# Substitutions in a minibinder against a DUF488 domain-containing protein

The target is a DUF488 domain-containing protein from Eubacteriales.

Target sequence: MKTNSKGYVITADVSSIRDIICDEVWQITRSSKHISGTVWVPELAPSSQLFEKYLKEWKDNPVEEWWYLYKDAFNKELKSAKKLGALKKLGRLVESGRIIALICFCRDSDHCHRALVGELLKQCGVEVEEYVKKKKTETHTYVEQLTLF

Starting binder sequence: SPSPAELEGLSFDERLYVVLLGKNGKPIDDVDDPKYYSSDEKQAAALGMTVEEYQRYVDELNN

In silico complex, binder last:
């Protein structure tokens, strides 16, 4: 049973969803390919313009060459009315005591929009932490697969 | 970015506004077509690809 204390936000990749204890899981991805038990929130995913630029110009290049441009663009997109609306809903739930997980499929949490949303929330006074998976045996090859469960 | 003193006593909505837009800023217009909030089929068609191709690229970006 949850107290009336403030909630917080967990950021994570999809592989951690079964290990996270939280009230709601928000899938902040462009695709509606739905993971059971999540709320699909495409408003917090990159725009079509940013996604198309990634596909055409950046995905085949070293991340160091384009991440700063992606980050700048996505942080500007967070100023849009739709993204602000989603952030307000998120913040109100967290302030009411909810624990909300934000998930996406990113293999690299340092170069992912969930980290950018997390940083914004921290600046607004929300406790945010990226989920760290427990080590598993070396027979698992999770990070090299592009397919998801 | 605003100091802790500038945020003291503000609601979450107010803090969000100040952090993102500044004291007197305005939200920008949305850049996405409303069909982004409808289905993968519509989003994929807008980009000229199959749903499977679209979902694969989204997975690659979002890891």
């Amino acid at each position: 049973m949850k107290t009336n204390s403030k909630g917080y936000v967990i950021t994570a990749d999809v592989s951690s969803i079964r290990d996270i204890i939280c009230d709601e899981v928000w899938q902040i991805t462009r695709s509606s390919k739905h993971i059971s038990g999540t709320v699909w929130v495409p408003e917090l995913a990159p725009s079509s313009q940013l996604f198309e630029k990634y596909l055409k110009e950046w995905k085949d290049n070293p991340v160091e060459e384009w991440w700063y441009l992606y980050k700048d663009a996505f942080n500007k997109e967070l100023k849009s009315a739709k993204k602000l609306g989603a952030l307000k809903k998120l913040g109100r739930l967290v302030e009411s005591g909810r624990i909300i997980a934000l998930i996406c499929f990113c293999r690299d949490s340092d170069h992912c929009h969930r980290a950018l949303v997390g940083e914004l929330l921290k600046q607004c006074g929300v406790e945010v932490e990226e989920y760290v998976k427990k080590k598993k045996t070396e027979t698992h090859t999770y990070v090299e697969q592009l397919t998801l469960f | 970015s605003p100091s802790p003193a500038e945020l003291e006593g503000l609601s979450f909505d107010e803090r969000l506004y100040v952090v993102l837009l500044g004291k007197n800023g305005k939200p920008i217009d949305d850049v996405d077509d409303p069909k982004y909030y409808s289905s993968d089929e519509k989003q994929a068609a807008a980009l000229g690809m199959t749903v499977e191709e679209y979902q694969r690229y989204v997975d690659e970006l979002n890891n």

All structures and binding changes described here come from computational prediction, and none has been measured.

## L16V/Y54M

L16V/Y54M is predicted to be tolerated, and the starting design remains the baseline. In the binder's first helix, Leu16 lies against target Leu84, Leu87, Lys88, Leu120 and Cys124. The shorter valine loses Leu120, but binder Val19 picks it up as the pose shifts, which may compensate. In the third helix, binder Tyr54 rests on target Phe51, whereas methionine only grazes target Ser31 and Lys33.

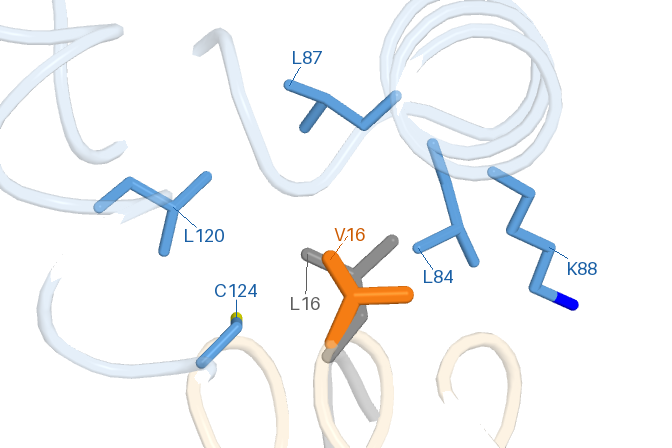
L16V beside target Leu84, Leu87, Lys88, Leu120 and Cys124, with the old side chain in gray, the new one in orange and target residues in blue. Here and below, any dashes link polar atoms that lie close in one sampled model; the text counts only contacts that most of the models share.

## L16E/D30F

This pair is predicted to be severely damaging and is dropped. The candidate has no reliable bound pose, so only the original contacts offer clues. Glutamate would put a charge into the largely nonpolar site of binder Leu16. Phenylalanine cannot make the side-chain hydrogen bonds that the binder's loop residue Asp30 forms with target Ser80 and the Lys82 backbone. Either could be responsible.

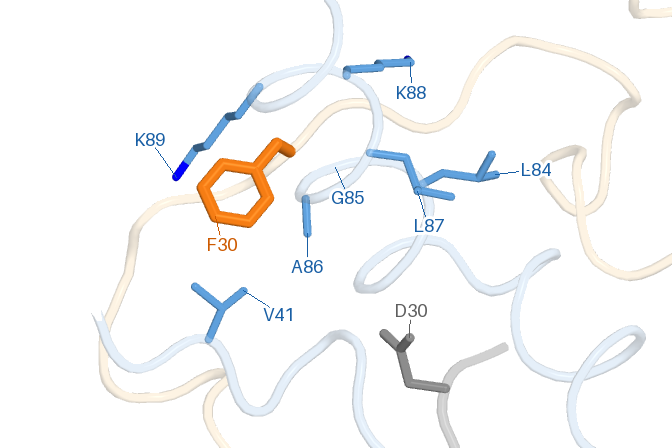
D30F, laid onto the earlier pose, near target Leu84, Gly85, Ala86 and Lys88.

## Y17D

Y17D is predicted to be advantageous and becomes the baseline. Tyr17, in the binder's first helix, has no consistent target contact, while aspartate forms a salt bridge with target Lys88. Adding a complementary charge beside the hydrophobic patch probably explains the gain. The pose also shifts, bringing binder Phe12 against target Lys88 and binder Leu21 against target Leu84.

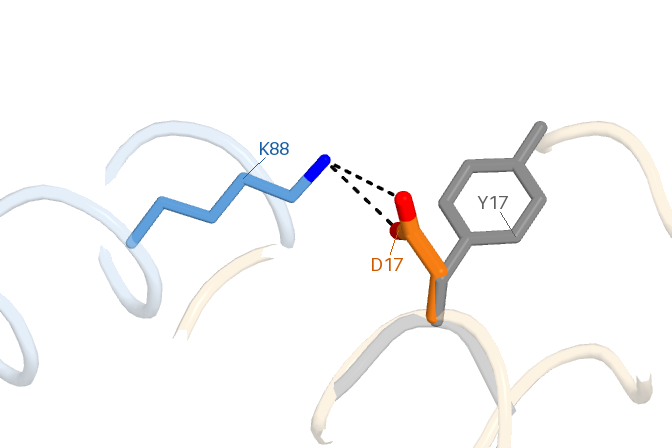
Y17D with target Lys88.

## P34N/V58E

The prediction for P34N/V58E is damaging, so the baseline stands. Binder Val58, in the third helix, touches target Lys33 and Phe105, and glutamate trades that packing for a salt bridge with Lys33. Loop position 34 of the binder is peripheral with either residue, though removing proline may loosen the loop. Binder Tyr37 also leaves target Trp40 and Pro42. The new charge pair evidently does not offset the combined cost.

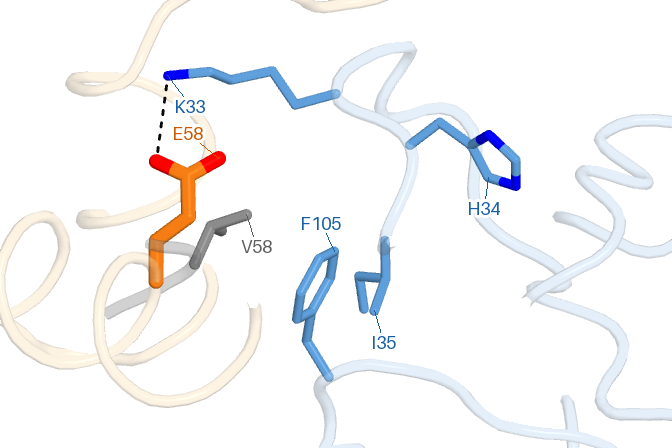
V58E among target Lys33, His34, Ile35 and Phe105.

## D40Y/L61F

Together, D40Y and L61F are predicted to be damaging, and neither is kept. In the binder's second helix, Asp40 only skims the target, whereas tyrosine packs against and hydrogen-bonds to target Ser31. In the third helix, Leu61 contacts target Val14 and Ile35, but phenylalanine meets target Tyr54 instead. The pose moves and binder Lys42 loses its packing on target Glu52, suggesting that the added bulk is accommodated at a cost elsewhere.

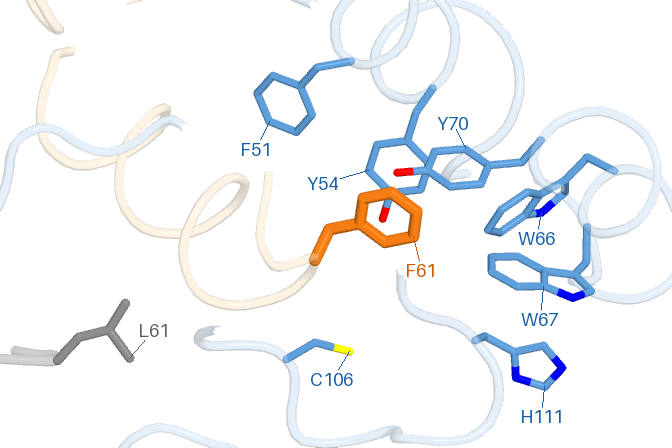
L61F, with the old binder laid onto the new pose, near target Phe51, Tyr54, Trp66 and Tyr70.

## A45E/Y54F

A45E/Y54F is predicted to be advantageous, and both substitutions join Y17D in the baseline. Ala45, in the binder's second helix, hardly reaches target Leu55 and Lys59, while the longer glutamate lies against Leu55. At binder position 54, removing the hydroxyl sacrifices a hydrogen bond to target Ser31, but the ring keeps target Phe105 and adds Lys33. Binder Asp32 also gains a salt bridge with target Arg30. Better packing is a plausible cause, although the two contributions cannot be separated.

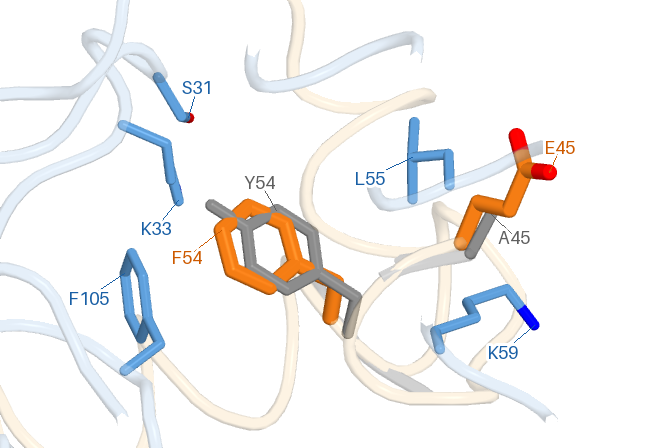
Y54F and A45E with target Ser31, Lys33, Leu55, Lys59 and Phe105.

## L16V/N63Q

Predicted to be tolerated, L16V/N63Q leaves the baseline unchanged. Binder Val16 keeps target Leu87, Lys88 and Cys124 but loses Leu84 and Leu120, and binder Val19 again covers Leu120. The binder's last residue hydrogen-bonds to target Arg18 through its backbone, which asparagine and glutamine can do equally well.

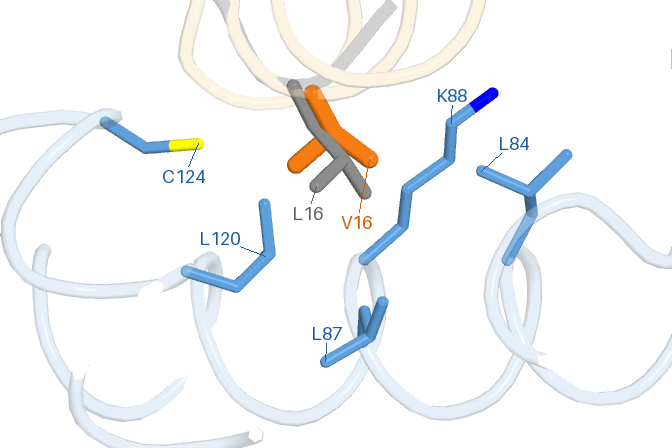
L16V with target Leu84, Leu87, Lys88, Leu120 and Cys124.

## D29K/K35E

These two charge reversals in the binder's loop are predicted to be damaging and are discarded. Position 29 only brushes target Ser80 with either side chain. Binder Lys35 is marginally near target Trp40, Pro42 and Glu43, and glutamate has no stable partner. These contacts explain little. The effect may be indirect, since the pose shifts and binder Lys42 loses its salt bridge with target Glu52.

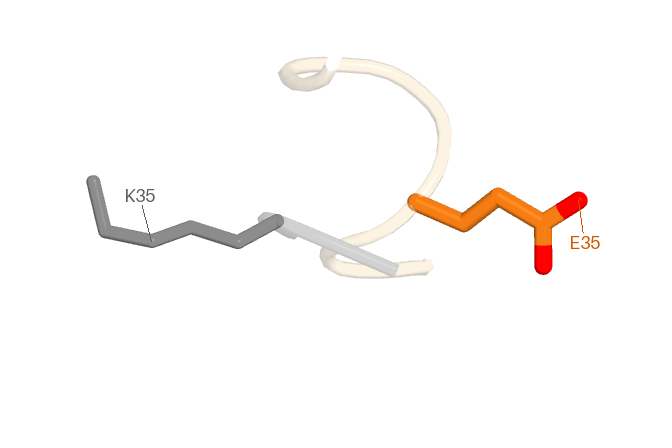
K35E, with the old binder laid onto the new pose and no target residue close enough to be drawn.

## L20Y/K42R

L20Y/K42R is predicted to be strongly damaging and is not adopted. Leu20, in the binder's first helix, sits among target Leu78, Lys79, Leu84 and Leu120. Tyrosine adds a hydrogen bond to target Asn75 but loses Leu84, while neighbouring binder Leu21 leaves target Lys79. In the second helix, Arg42 preserves the salt bridge to target Glu52 but gives up lysine's packing on target Phe51 and Glu52. Both larger side chains may fit less well, and neither can be singled out.

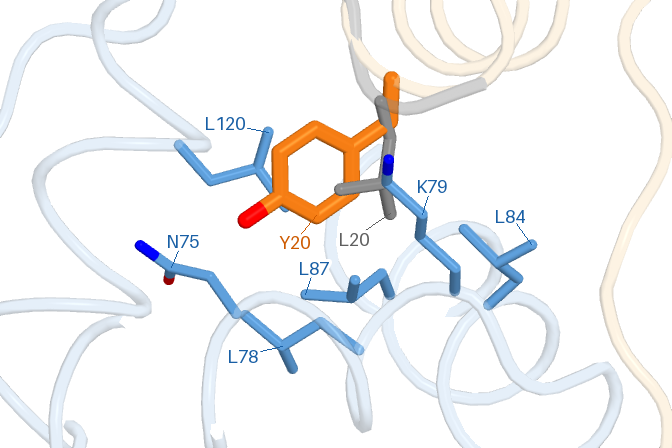
L20Y amid target Asn75, Leu78, Lys79, Leu84 and Leu120.

## S38A/N63Q

The combination S38A/N63Q is predicted to be advantageous and is carried forward. In the binder's loop, the Ser38 side chain hydrogen-bonds to the backbone of target Arg30. Alanine makes a backbone-to-backbone bond there and packs against target Arg30 and Phe51. Nearby, the binder's Tyr36 backbone bonds to Arg30, and its Tyr37 settles on target Ser32 and Trp40. Binder Gln63 simply keeps the backbone bond to target Arg18. The contacts point toward a better-seated loop, but S38A is not tested alone.

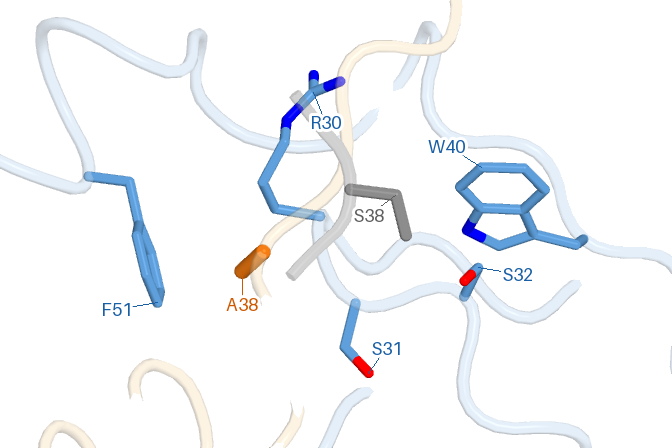
S38A with target Arg30, Ser31, Ser32, Trp40 and Phe51.

## L7A/L47R

A heavily damaging effect is predicted for L7A/L47R, and the baseline is retained. Leu7, near the binder's N terminus, has only a glancing contact with target Gln123, which alanine loses. Leu47, in the second helix, rests on target Phe105. Arginine abandons that ring and merely skirts target Arg30, Ser48 and Glu52. The pose shifts, pulling binder Tyr37 off target Ser32 and Trp40. Exchanging a nonpolar contact for a poorly paired charge may account for much of the loss.

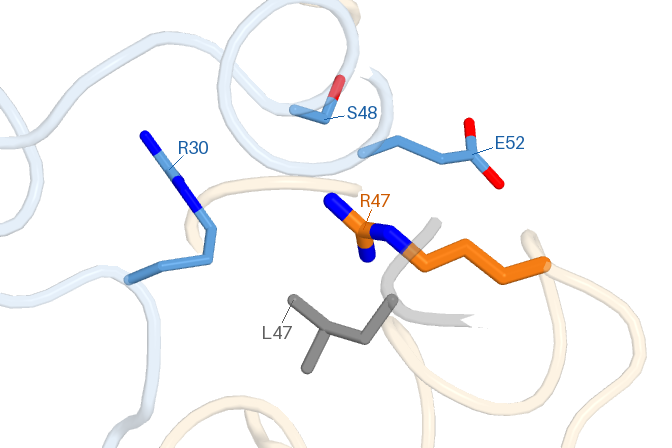
L47R, with the old binder laid onto the new pose, near target Arg30, Ser48 and Glu52.

## F12E/A46F

F12E/A46F is predicted to be damaging and is set aside. Phe12, in the binder's first helix, spans target Lys88, Gly91, Glu95, Leu121, Cys124 and Val126. Glutamate retains only Gly91 and Glu95, placing an acid beside an acid, though its backbone bonds to Glu95. Binder Leu16 and Leu20 also lose target Leu84. In the second helix, Phe46 extends alanine's contact with target Phe51 to target Tyr54 and Leu55, but any benefit appears to be outweighed.

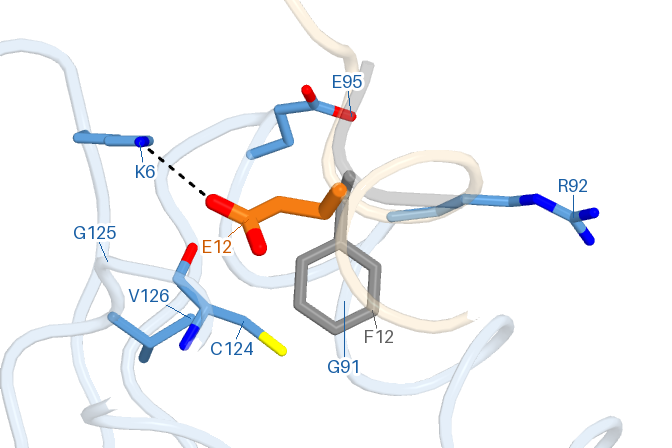
F12E near target Lys6, Gly91, Glu95, Cys124 and Val126.

## F12K

On its own, F12K is predicted to be damaging, so Phe12 stays. Lysine reaches only target Glu95 and Val126, and binder Leu16 and Leu20 again lose target Leu84. Both charges disturb the same packing, which suggests that the site needs a broad hydrophobic side chain, even with Glu95 nearby.

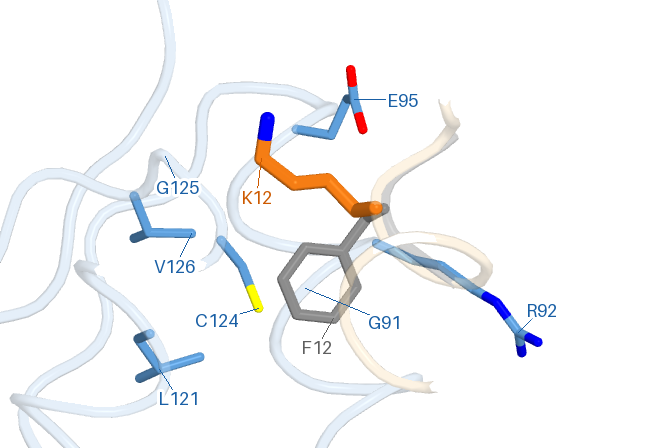
F12K beside target Gly91, Glu95, Leu121, Cys124 and Val126.

## Q43I/Y57F

Both Q43I and Y57F are left behind, as the pair is predicted to be damaging. In the binder's second helix, isoleucine keeps glutamine's contacts with target Ser31 and Phe105 and adds Phe51. In the third, Phe57 keeps tyrosine's contact with target Val14 and adds Phe105. Binder Tyr37 loses target Ser32, but overall the contacts do not explain the decline.

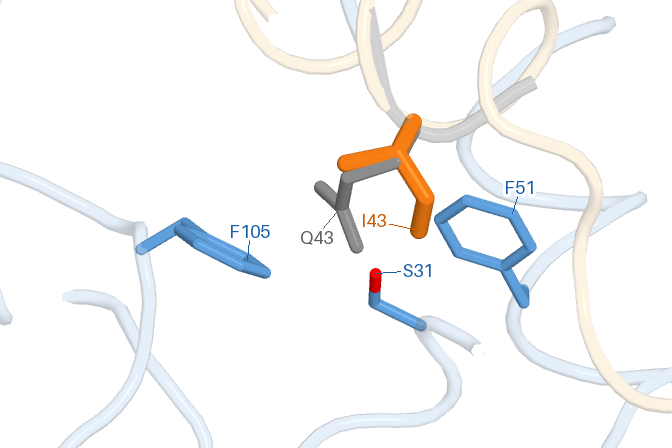
Q43I with target Ser31, Phe51 and Phe105.

## Q55V

Q55V is predicted to be tolerated, with no gain to displace the baseline. This position in the binder's third helix makes only slight contact with target Lys33 as either glutamine or valine, so its chemistry probably matters little to the interface.

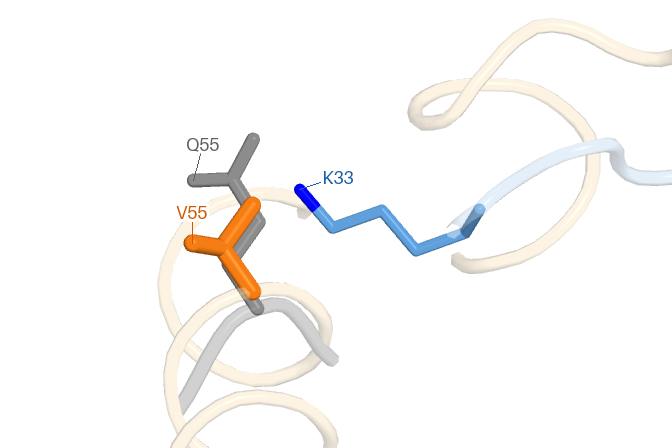
Q55V next to target Lys33.

## L7P/A38S

For L7P/A38S the predicted effect is damaging, and the baseline holds. Proline removes the faint contact of binder Leu7 with target Gln123. Binder Ser38 still packs on target Arg30 and Phe51, but a side-chain hydrogen bond to Arg30 replaces the backbone pairing. Binder Asp40 also loses its salt bridge with target Lys33. This fits a preference for alanine at 38, though the proline could contribute.

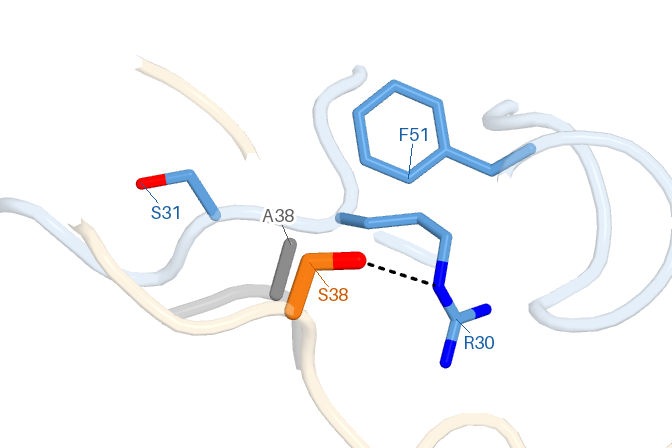
A38S with target Arg30, Ser31 and Phe51.

## D32A/A46L

D32A/A46L is predicted to be very damaging and is rejected. In the binder's loop, Asp32 lies against target Ser47 and hydrogen-bonds to both the side chain and backbone of target Ser48. Alanine loses all of this, and although binder Asp33 takes up a bond to Ser48, binder Val31, Pro34 and Tyr37 lose contacts. Binder Leu46, like phenylalanine earlier, reaches target Phe51, Tyr54 and Leu55. A lost loop anchor is a likely explanation, but crowding at 46 cannot be excluded.

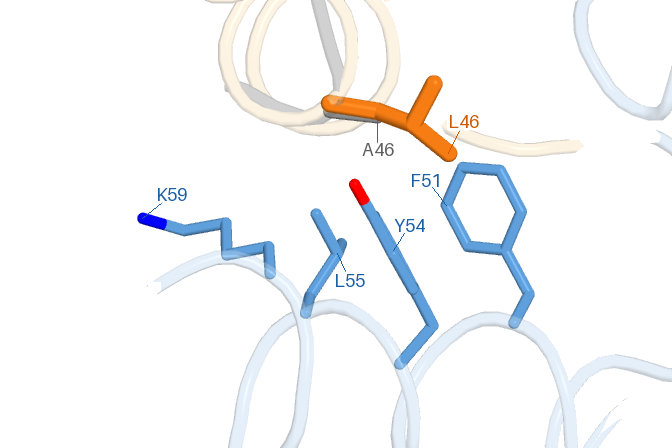
A46L with target Phe51, Tyr54, Leu55 and Lys59.

## L47Y

The single substitution L47Y is predicted to be damaging and is not kept. Tyrosine preserves leucine's contact with target Phe105 and adds Cys106. However, binder Gln43 loses Phe105, and binder Ala38 no longer packs on target Arg30. The larger ring seems to unsettle its neighbours.

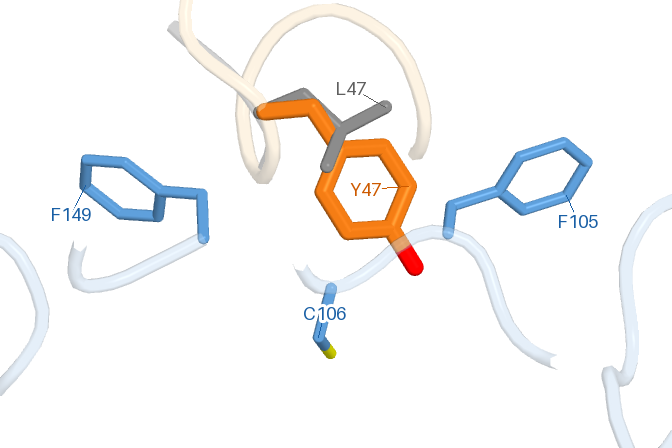
L47Y with target Phe105, Cys106 and Phe149.

## The final design and what the target favors

The best design carries Y17D/S38A/A45E/Y54F/N63Q. Its modelled interface is confident, and it is predicted to bind far better than the starting design.

Final binder sequence: SPSPAELEGLSFDERLDVVLLGKNGKPIDDVDDPKYYASDEKQAEALGMTVEEFQRYVDELNQ

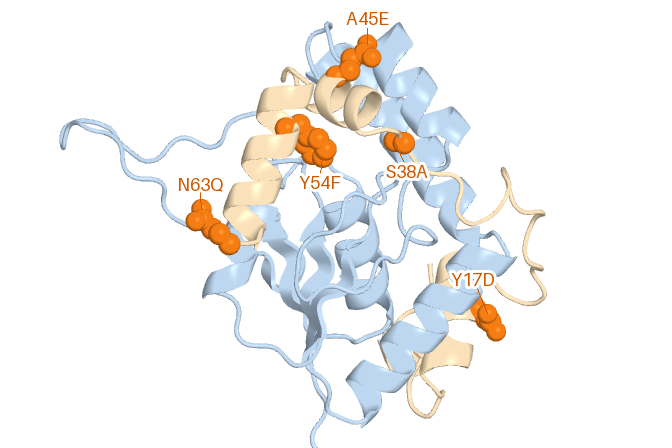
The whole final complex, with the target in pale blue, the binder in pale orange and the side chains that differ from the start as orange spheres.

The predictions favor a hydrophobic face on the binder's first helix, where Phe12, Leu16 and Leu20 cover the target patch around Leu84, Leu87, Leu120, Leu121 and Cys124. Position 12 suits a large nonpolar ring, and position 16 accepts valine as well as leucine. Acids belong at the rim, with binder Asp17 pairing with target Lys88 and binder Asp13 with target Arg92.

In the binder's loop, the predictions support keeping Asp30 and Asp32 as hydrogen-bond partners for target Ser80 and Ser48, and a small Ala38 against target Arg30 and Phe51. In the later helices, they favor Leu47 and Phe54 against target Phe105, Lys42 paired with target Glu52, and Glu45 along target Leu55. Only positions 12, 17, 47 and 55 are varied alone, so preferences elsewhere are less certain.

The changes to avoid are charges within the first helix's hydrophobic face, nonpolar replacements for the loop's anchoring aspartates, and bulkier residues at binder positions 20 and 47. An added contact is often no help in these predictions when the neighbouring packing is disturbed.